# Nanobody mutants against a Pseudomonadaceae response regulator

The target is a response regulator from Pseudomonadaceae.

Target sequence: MNNQLQILLVEDEPLVRELIKDVLSDLGNAVIECDRADAGLACLESNADNIALLVTDILTPGSLNGHQLALIASLRWPRLKVLITSGYADASTHQLPPNSTFIAKPWSYQQLEYAVRELMQ

Starting nanobody, numbered sequentially along the chain: EVQLLESGGGEVQPGGSLRLSCAASGFTVSDYIMSWYRQAPGKQREWVSVITSDGFTAYAESVKGRFTISRDNAKNTLYLQMSSLRAEDTAVYYCAKNYGGPGEESWYWGQGTLVTVKP

A model of the two together, with the target as the first chain:
Amino acid sequence: MNNQLQILLVEDEPLVRELIKDVLSDLGNAVIECDRADAGLACLESNADNIALLVTDILTPGSLNGHQLALIASLRWPRLKVLITSGYADASTHQLPPNSTFIAKPWSYQQLEYAVRELMQ
Amino acid sequence: EVQLLESGGGEVQPGGSLRLSCAASGFTVSDYIMSWYRQAPGKQREWVSVITSDGFTAYAESVKGRFTISRDNAKNTLYLQMSSLRAEDTAVYYCAKNYGGPGEESWYWGQGTLVTVKP
């Protein structure tokens, strides 16, 4: 029995990551943090059944970026919800996965909270 | 009209190899995210591999190192080279076109091609 919904957060900028984590934690979820998409994918490969939501930026450093992570996640775990945060220009130049929701930077605390609540229903 | 036609399936001994093909029409394969899925009897369809328009490839852990996704843009065809095949690779394999951007929400699937790895 899963007693707590987990959210995987992939964000390379520490201050932004902490801000997003605060919103997600305020909603009562355990947050698994990663600062790069490779680590996020490894987490999903071992723990996807316990993860309800992936929150990732499109552009993250490494051999795998957040867009690629979101894509793999949506293809491999179709029940997983995906929230993508990005600047408008980044979103317009990338094909977004099905089952994903996009929120444009800069976002307010309330915009992020609302997006997460809608996805987690 | 988008169409995807898979071929190349068949029966093979464990450890053998097959190459699957997916001939595409109605769109240019290299402009889209393309993937392979498979469905074993009685199981849900599972993702196998993806190739993106810019050439990034990824694989399910169960096939990594044994399968290679590729495409031939001149033939508008997607491929899955399978080697070191195992009994658990037995499935109907489907090629899929992911949607291409905002406002496009449909997946397109081929009819599938059966791969049987004999026990």
């Amino acid at each position: 029995m899963n007693n707590q919904l987990q959210i995987l957060l992939v964000e390379d900028e520490p201050l932004v990551r902490e801000l997003i984590k605060d919103v997600l934690s305020d909603l009562g979820n355990a947050v698994i943090e990663c600062d790069r998409a490779d680590a996020g994918l490894a987490c999903l490969e071992s723990n996807a059944d316990n993860i309800a939501l992936l929150v990732t930026d499109i552009l993250t450093p490494g051999s795998l970026n957040g867009h690629q992570l979101a894509l793999i996640a949506s293809l491999r775990w179709p029940r997983l919800k995906v929230l993508i945060t990005s600047g408008y220009a980044d979103a317009s130049t990338h094909q977004l996965p099905p089952n994903s929701t996009f929120i444009a930077k800069p976002w307010s605390y309330q915009q992020l909270e609302y997006a997460v609540r809608e996805l987690m229903q | 009209e988008v169409q995807l036609l898979e071929s190349g399936g068949g029966e093979v001994q464990p450890g053998g190899s097959l190459r699957l093909s997916c001939a595409a029409s109605g769109f240019t394969v290299s402009d889209y995210i393309m993937s392979w899925y498979r469905q074993a009897p009685g199981k849900q369809r599972e993702w196998v591999s993806v190739i993106t328009s810019d050439g990034f490839t990824a694989y399910a852990e169960s096939v990594k190192g044994r399968f290679t996704i590729s495409r031939d843009n001149a033939k508008n065809t997607l491929y899955l080279q399978m080697s070191s095949l195992r009994a658990e690779d037995t499935a109907v394999y489907y090629c899929a076109k992911n949607y291409g951007g905002p406002g496009e929400e449909s997946w397109y699937w081929g009819q599938g091609t059966l791969v049987t790895v004999k026990p």

All structures and outcomes here are computed from models of the binding interface, not measured.

## 1. F56L

The binder's Phe56, in CDR2, rests against target Leu64, Gln68 and Ile72. What does F56L do to affinity?

Result: It reduces predicted affinity, and no reliable binding pose emerges. Leucine is hydrophobic too, but probably cannot cover this patch as a flat ring does. The starting sequence remains the working design.

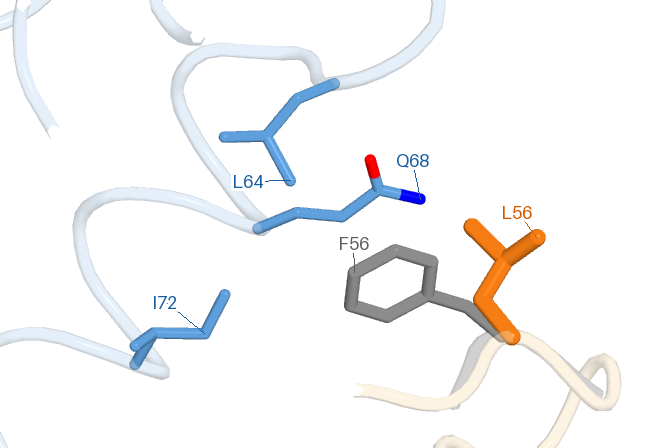
F56L overlaid on the earlier pose, with the old side chain gray, the new one orange, and target Leu64, Gln68 and Ile72 blue. Throughout, dashed lines are the polar contacts of just the one model drawn; the discussion ignores those that don't recur across predictions.

## 2. F56I/Y99W/G100E

This mutant changes Phe56 and two CDR3 residues: Tyr99, which touches target Leu96 and hydrogen-bonds to its backbone, and Gly100, which has no stable contact. Does F56I/Y99W/G100E damage binding?

Result: It does; predicted binding suffers, and the binder cannot be placed with confidence. Losing the Phe56 ring is a plausible cause, though the edits are not separated.

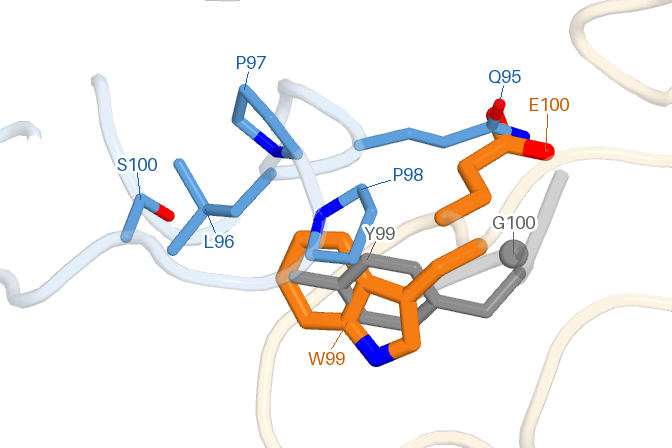
Y99W and G100E overlaid on the earlier pose, near target Gln95 through Pro98 and Ser100.

## 3. T52V/F56K/G100Y

Thr52 in CDR2, which only grazes target Leu71, changes along with the binder's Phe56 and Gly100. T52V/F56K/G100Y: keep or toss?

Result: Toss; modelled binding worsens, with no dependable pose. A charged lysine would seem ill suited to a largely hydrophobic patch, but the other edits may contribute.

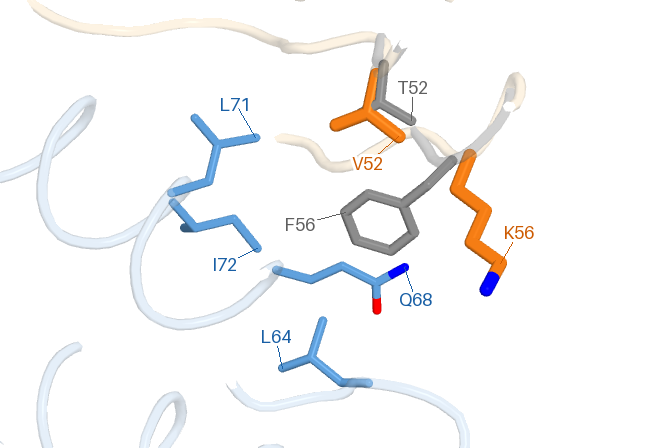
F56K and T52V overlaid on the earlier pose, with target Leu64, Gln68, Leu71 and Ile72.

## 4. F56Y

This edit adds a hydroxyl to the ring lying against target Leu64, Gln68 and Ile72. Does F56Y leave binding unchanged?

Result: No, predicted binding goes down, and the pose is uncertain. An aromatic ring alone appears insufficient; the hydroxyl may be crowded or costly to bury.

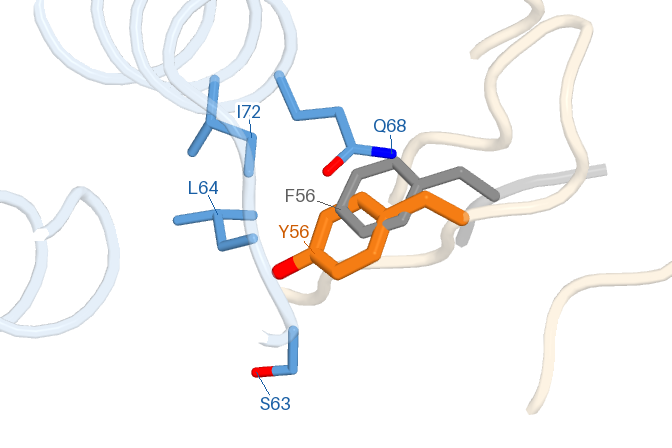
F56Y beside target Ser63, Leu64, Gln68 and Ile72.

## 5. E104S

Glu104 in CDR3 makes no lasting contact with the target. Is E104S bad news for binding?

Result: No, it is very good news: predicted binding is far better, and this becomes the working design. The pose shifts, Ser104 brushes target Asn99, and the binder's Asp31 loses its backbone hydrogen bond to target Gln95. These contacts do not explain the gain. Removing a charge may let the loop settle more favorably.

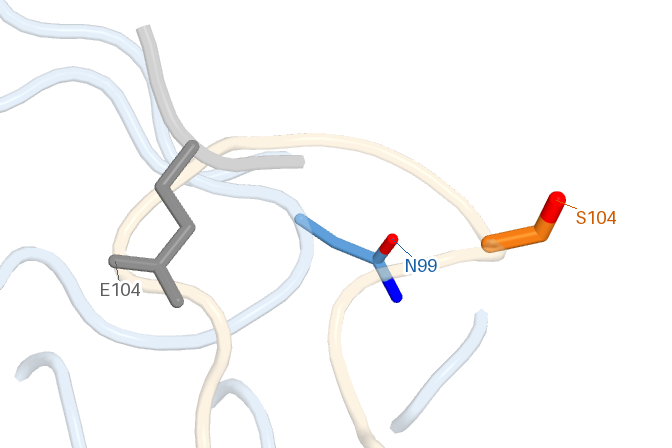
E104S near target Asn99, with the old binder overlaid on the new pose.

## 6. S53G/Y99L/S106G

In the working design, Ser53 in CDR2 and Tyr99 and Ser106 in CDR3 all lack consistent target contacts. What does S53G/Y99L/S106G do to affinity?

Result: It raises predicted affinity, and all three edits are carried forward. Of the three, only Gly106 reaches the target, lightly touching its Pro98. The glycines may ease the loops into shape, but no single edit can be credited.

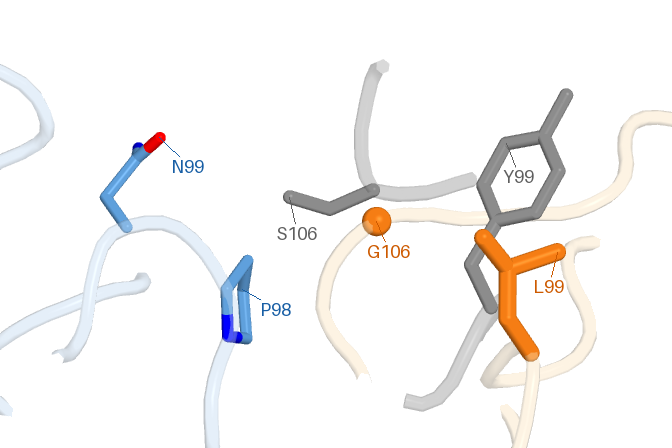
Y99L and S106G with target Pro98 and Asn99.

## 7. D31N/S104D/E105D

Asp31 in CDR1 again has its backbone hydrogen bond to target Gln95. In CDR3, Ser104 now has no stable contact, while Glu105 skims target Asn99 and Ser100. Does D31N/S104D/E105D damage binding?

Result: It does; computed binding suffers. Asn31 only grazes target Gln95, and neither new aspartate holds a contact. The binder's Asn98 also loses a hydrogen bond to the backbone of target Leu96. The missing bonds may account for the decline.

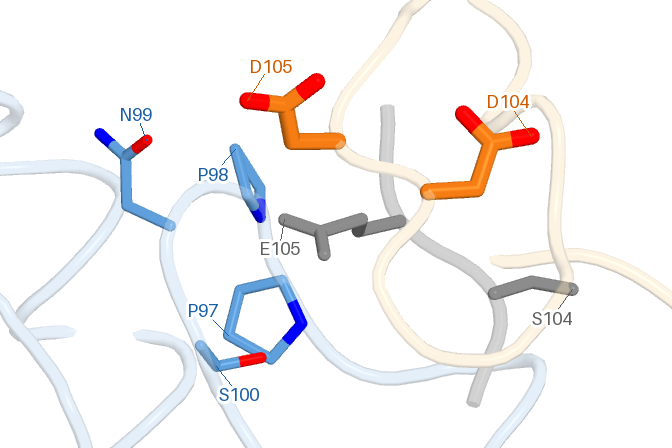
E105D and S104D near target Pro97, Pro98, Asn99 and Ser100.

## 8. G106V

Gly106 in CDR3 sits just within reach of target Pro98. G106V: keep or toss?

Result: Toss; predicted binding worsens. Val106 makes no lasting contact, and the binder's Asn98 stops packing against target Gln95. A branched side chain may restrict a backbone shape that glycine allows.

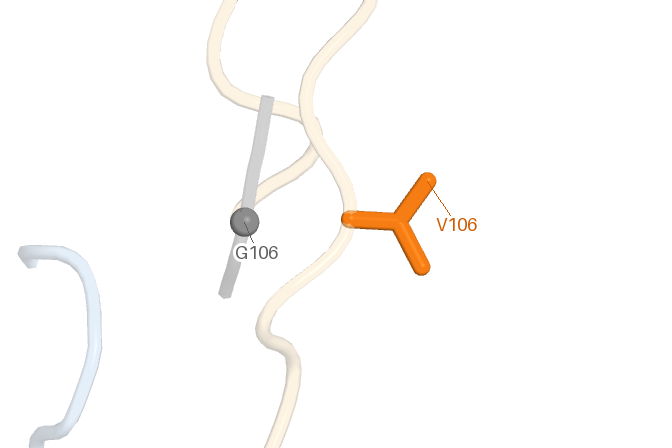
G106V, with no target residue close enough to draw.

## 9. V50I/G100T/P102L

Val50 in CDR2 nestles against target Leu71 and Leu75. In CDR3, Gly100 brushes target Gln95, and Pro102 has no consistent partner. Does V50I/G100T/P102L leave binding unchanged?

Result: No, predicted binding falls sharply, and the pose shifts. Ile50 keeps only target Leu75, Thr100 holds no contact, and Leu102 grazes target Leu96. The binder's Ile33 leaves target Leu71, and its Asn98 lets go of target Gln95 and Leu96. Extra bulk at position 50 or a reshaped CDR3 could be responsible.

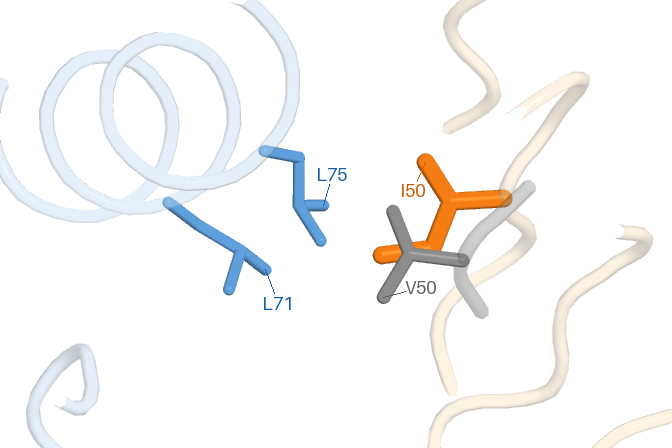
V50I with target Leu71 and Leu75.

## 10. D31S/I33S/E105H

Asp31 and Ile33 in CDR1 make backbone hydrogen bonds to target Gln95, and Ile33 also presses against it and target Leu71. The binder's Glu105 skims target Asn99 and Ser100. Is D31S/I33S/E105H bad news?

Result: Yes, modelled binding is far worse. Both backbone bonds survive, and His105 adds a hydrogen bond to the backbone of target Ser100. However, the packing at position 33 disappears, as does that of binder Asn98 against target Gln95. The lost packing probably outweighs the added bond, though I33S is not tried alone.

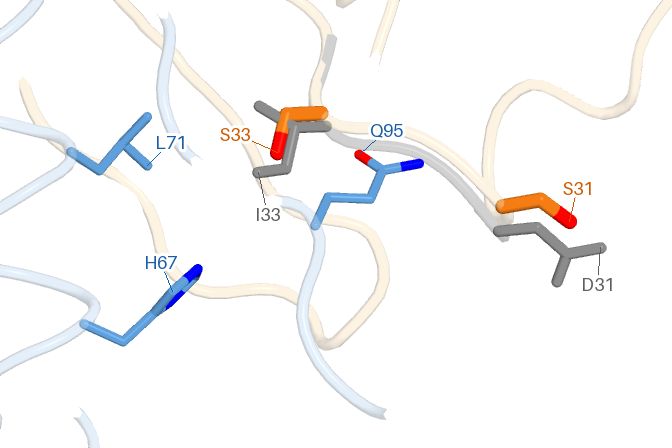
I33S and D31S with target His67, Leu71 and Gln95.

## 11. E105F

Glu105 in CDR3, in light contact with target Asn99 and Ser100, is now changed by itself. What does E105F do to affinity?

Result: It reduces predicted affinity. Phe105 lies against target Leu96, Pro97 and Pro98, but the binder's Asn98 loses its bond to the Leu96 backbone. The ring may gain its contacts by displacing a more useful one.

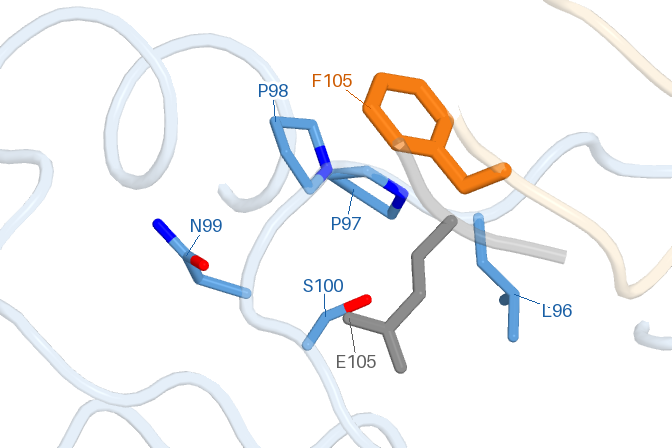
E105F beside target Leu96 through Ser100.

## 12. N98D

Asn98 in CDR3 leans on target Gln95 and hydrogen-bonds to the backbone of target Leu96. Does N98D damage binding?

Result: It does; predicted binding suffers. Asp98 trades both contacts for a hydrogen bond to target Gln95. Asparagine's amide can donate a hydrogen bond to a backbone carbonyl, whereas a charged aspartate side chain cannot, which likely explains the loss.

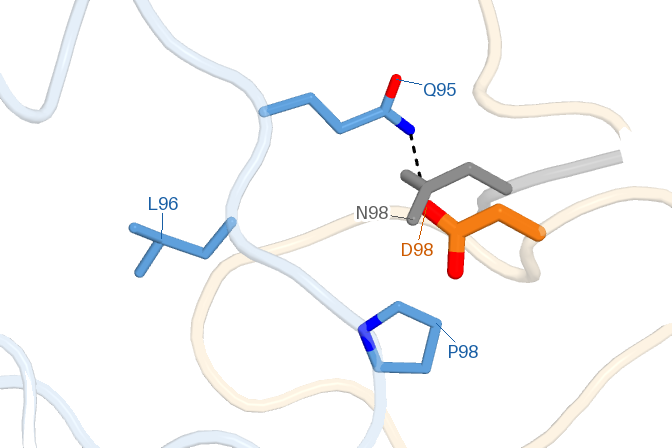
N98D with target Gln95, Leu96 and Pro98.

## 13. Y32N/F56H/Y59L

Tyr32 in CDR1 grazes target Gln95. In CDR2, Phe56 covers target Leu64, Gln68 and Ile72, while Tyr59 has no stable contact. Y32N/F56H/Y59L: keep or toss?

Result: Toss; computed binding worsens greatly, and no trustworthy pose is found. Histidine's smaller, more polar ring may suit the patch poorly, but the other edits could share the blame.

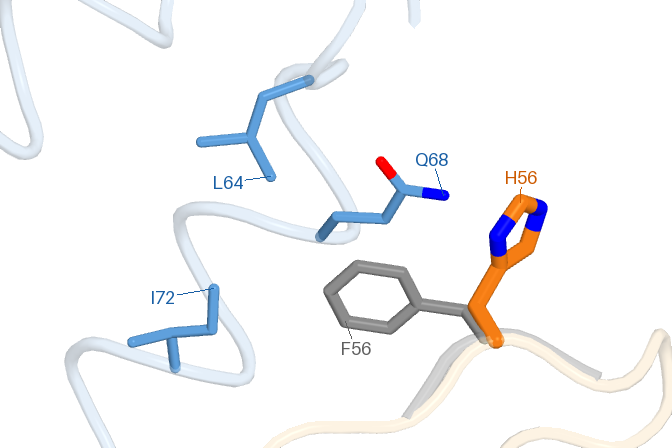
F56H overlaid on the earlier pose, with target Leu64, Gln68 and Ile72.

## 14. E105G

This edit removes the side chain of the binder's Glu105, which just reaches target Asn99 and Ser100. Does E105G leave binding unchanged?

Result: No, predicted binding goes up, and the edit joins the working design. Gly105 lightly touches target Leu96, Pro97 and Pro98. Since phenylalanine meets the same residues more fully yet fares worse, small size or flexibility probably matters more here than contact area.

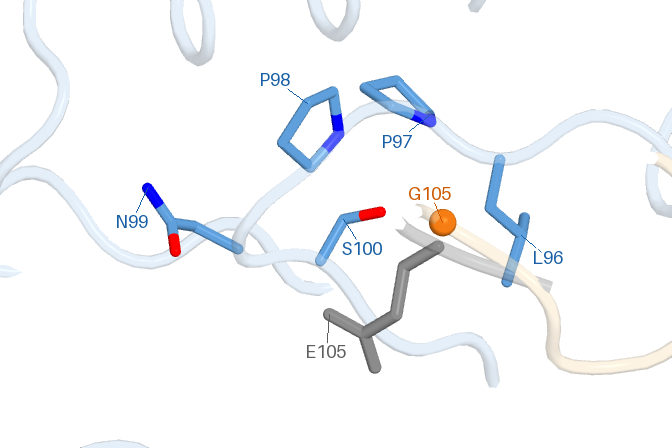
E105G beside target Leu96 through Ser100.

## 15. F56V

A short, branched side chain replaces the binder's Phe56, which still rests on target Leu64, Gln68 and Ile72. Is F56V bad news?

Result: Yes, predicted binding is far worse. Val56 retains only target Gln68. The binder's Val50 and Trp107 lose target Leu71 and Pro98, respectively, and its Lys64 nears the like-charged target Arg76. Binder Asp54 gains a hydrogen bond to target Gln68, and binder Ala58 meets target Ile72, but these apparently do not compensate. Valine seems too small to span the patch.

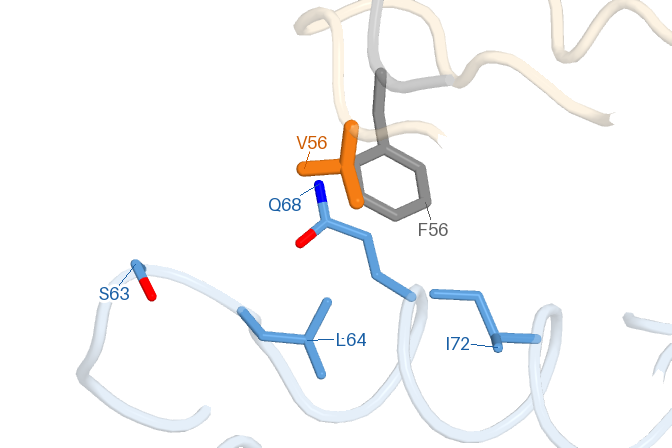
F56V with target Ser63, Leu64, Gln68 and Ile72.

## 16. G101A

Gly101 in CDR3 shares a backbone-to-backbone hydrogen bond with target His94. What does G101A do to affinity?

Result: It greatly reduces predicted affinity. The pose shifts, and Ala101 has no lasting contact. The bond may require a close approach or backbone angles that even a methyl group disfavors.

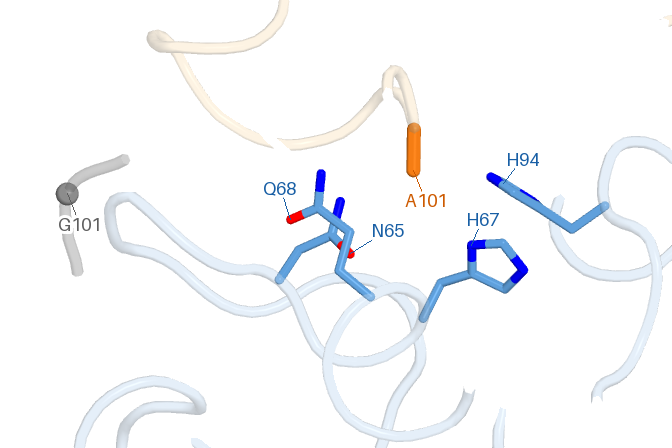
G101A with target Asn65, His67, Gln68 and His94, the old binder overlaid on the new pose.

## 17. Y32N

Tyr32 in CDR1 makes only glancing contact with target Gln95. Does Y32N alone damage binding?

Result: It does; modelled binding suffers. Asn32 still grazes target Gln95, but the pose moves and the binder's Asn98 no longer packs against that glutamine. The tyrosine may help by supporting the neighboring loops.

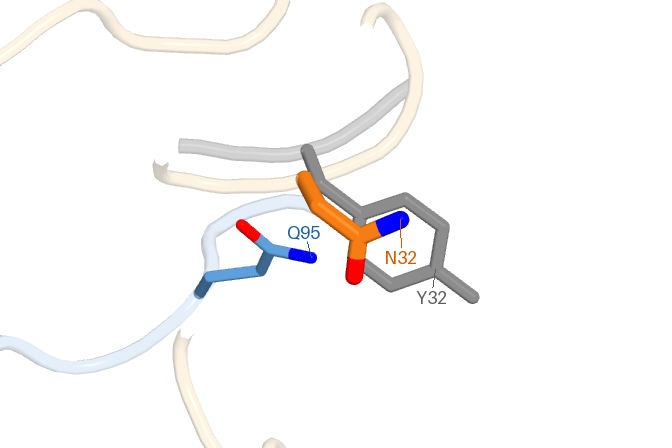
Y32N beside target Gln95.

## What this target wants from a binder

The best design of the series is mutant 14, carrying S53G/Y99L/E104S/E105G/S106G. Its predicted binding is far better than the starting design's, and its interface is modelled with confidence.

Final sequence: EVQLLESGGGEVQPGGSLRLSCAASGFTVSDYIMSWYRQAPGKQREWVSVITGDGFTAYAESVKGRFTISRDNAKNTLYLQMSSLRAEDTAVYYCAKNLGGPGSGGWYWGQGTLVTVKP

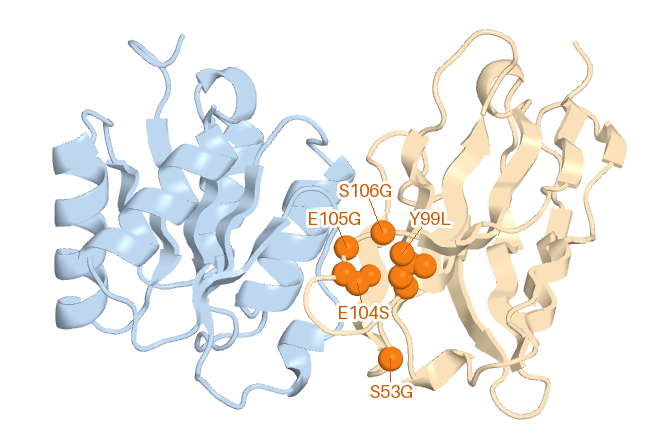
The final complex, with the target pale blue, the binder pale orange and side chains that differ from the start as orange spheres.

The predictions favor hydrophobic side chains against the target's helical face. The binder's Phe56 covers target Leu64, Gln68 and Ile72, its Ile33 meets target Leu71, its Val50 spans target Leu71 and Leu75, and its framework Trp47 lies on target Leu75 and Arg76. Every mutant that replaces Phe56 fares worse.

Along target His94 to Pro98, they favor hydrogen bonds involving the backbone: binder Asp31 and Ile33 to target Gln95, binder Asn98 to target Leu96, and binder Gly101 to target His94. The binder's Pro102 and Trp107 add packing at either end of this stretch.

In CDR3, the preferred choices are a neutral amide at 98, glycine at 101, and small, uncharged residues at 104 to 106. The predictions argue against bulk at 101, 105 or 106, acidic side chains at 98 or 104, and small polar replacements for Tyr32 or, less certainly, Ile33.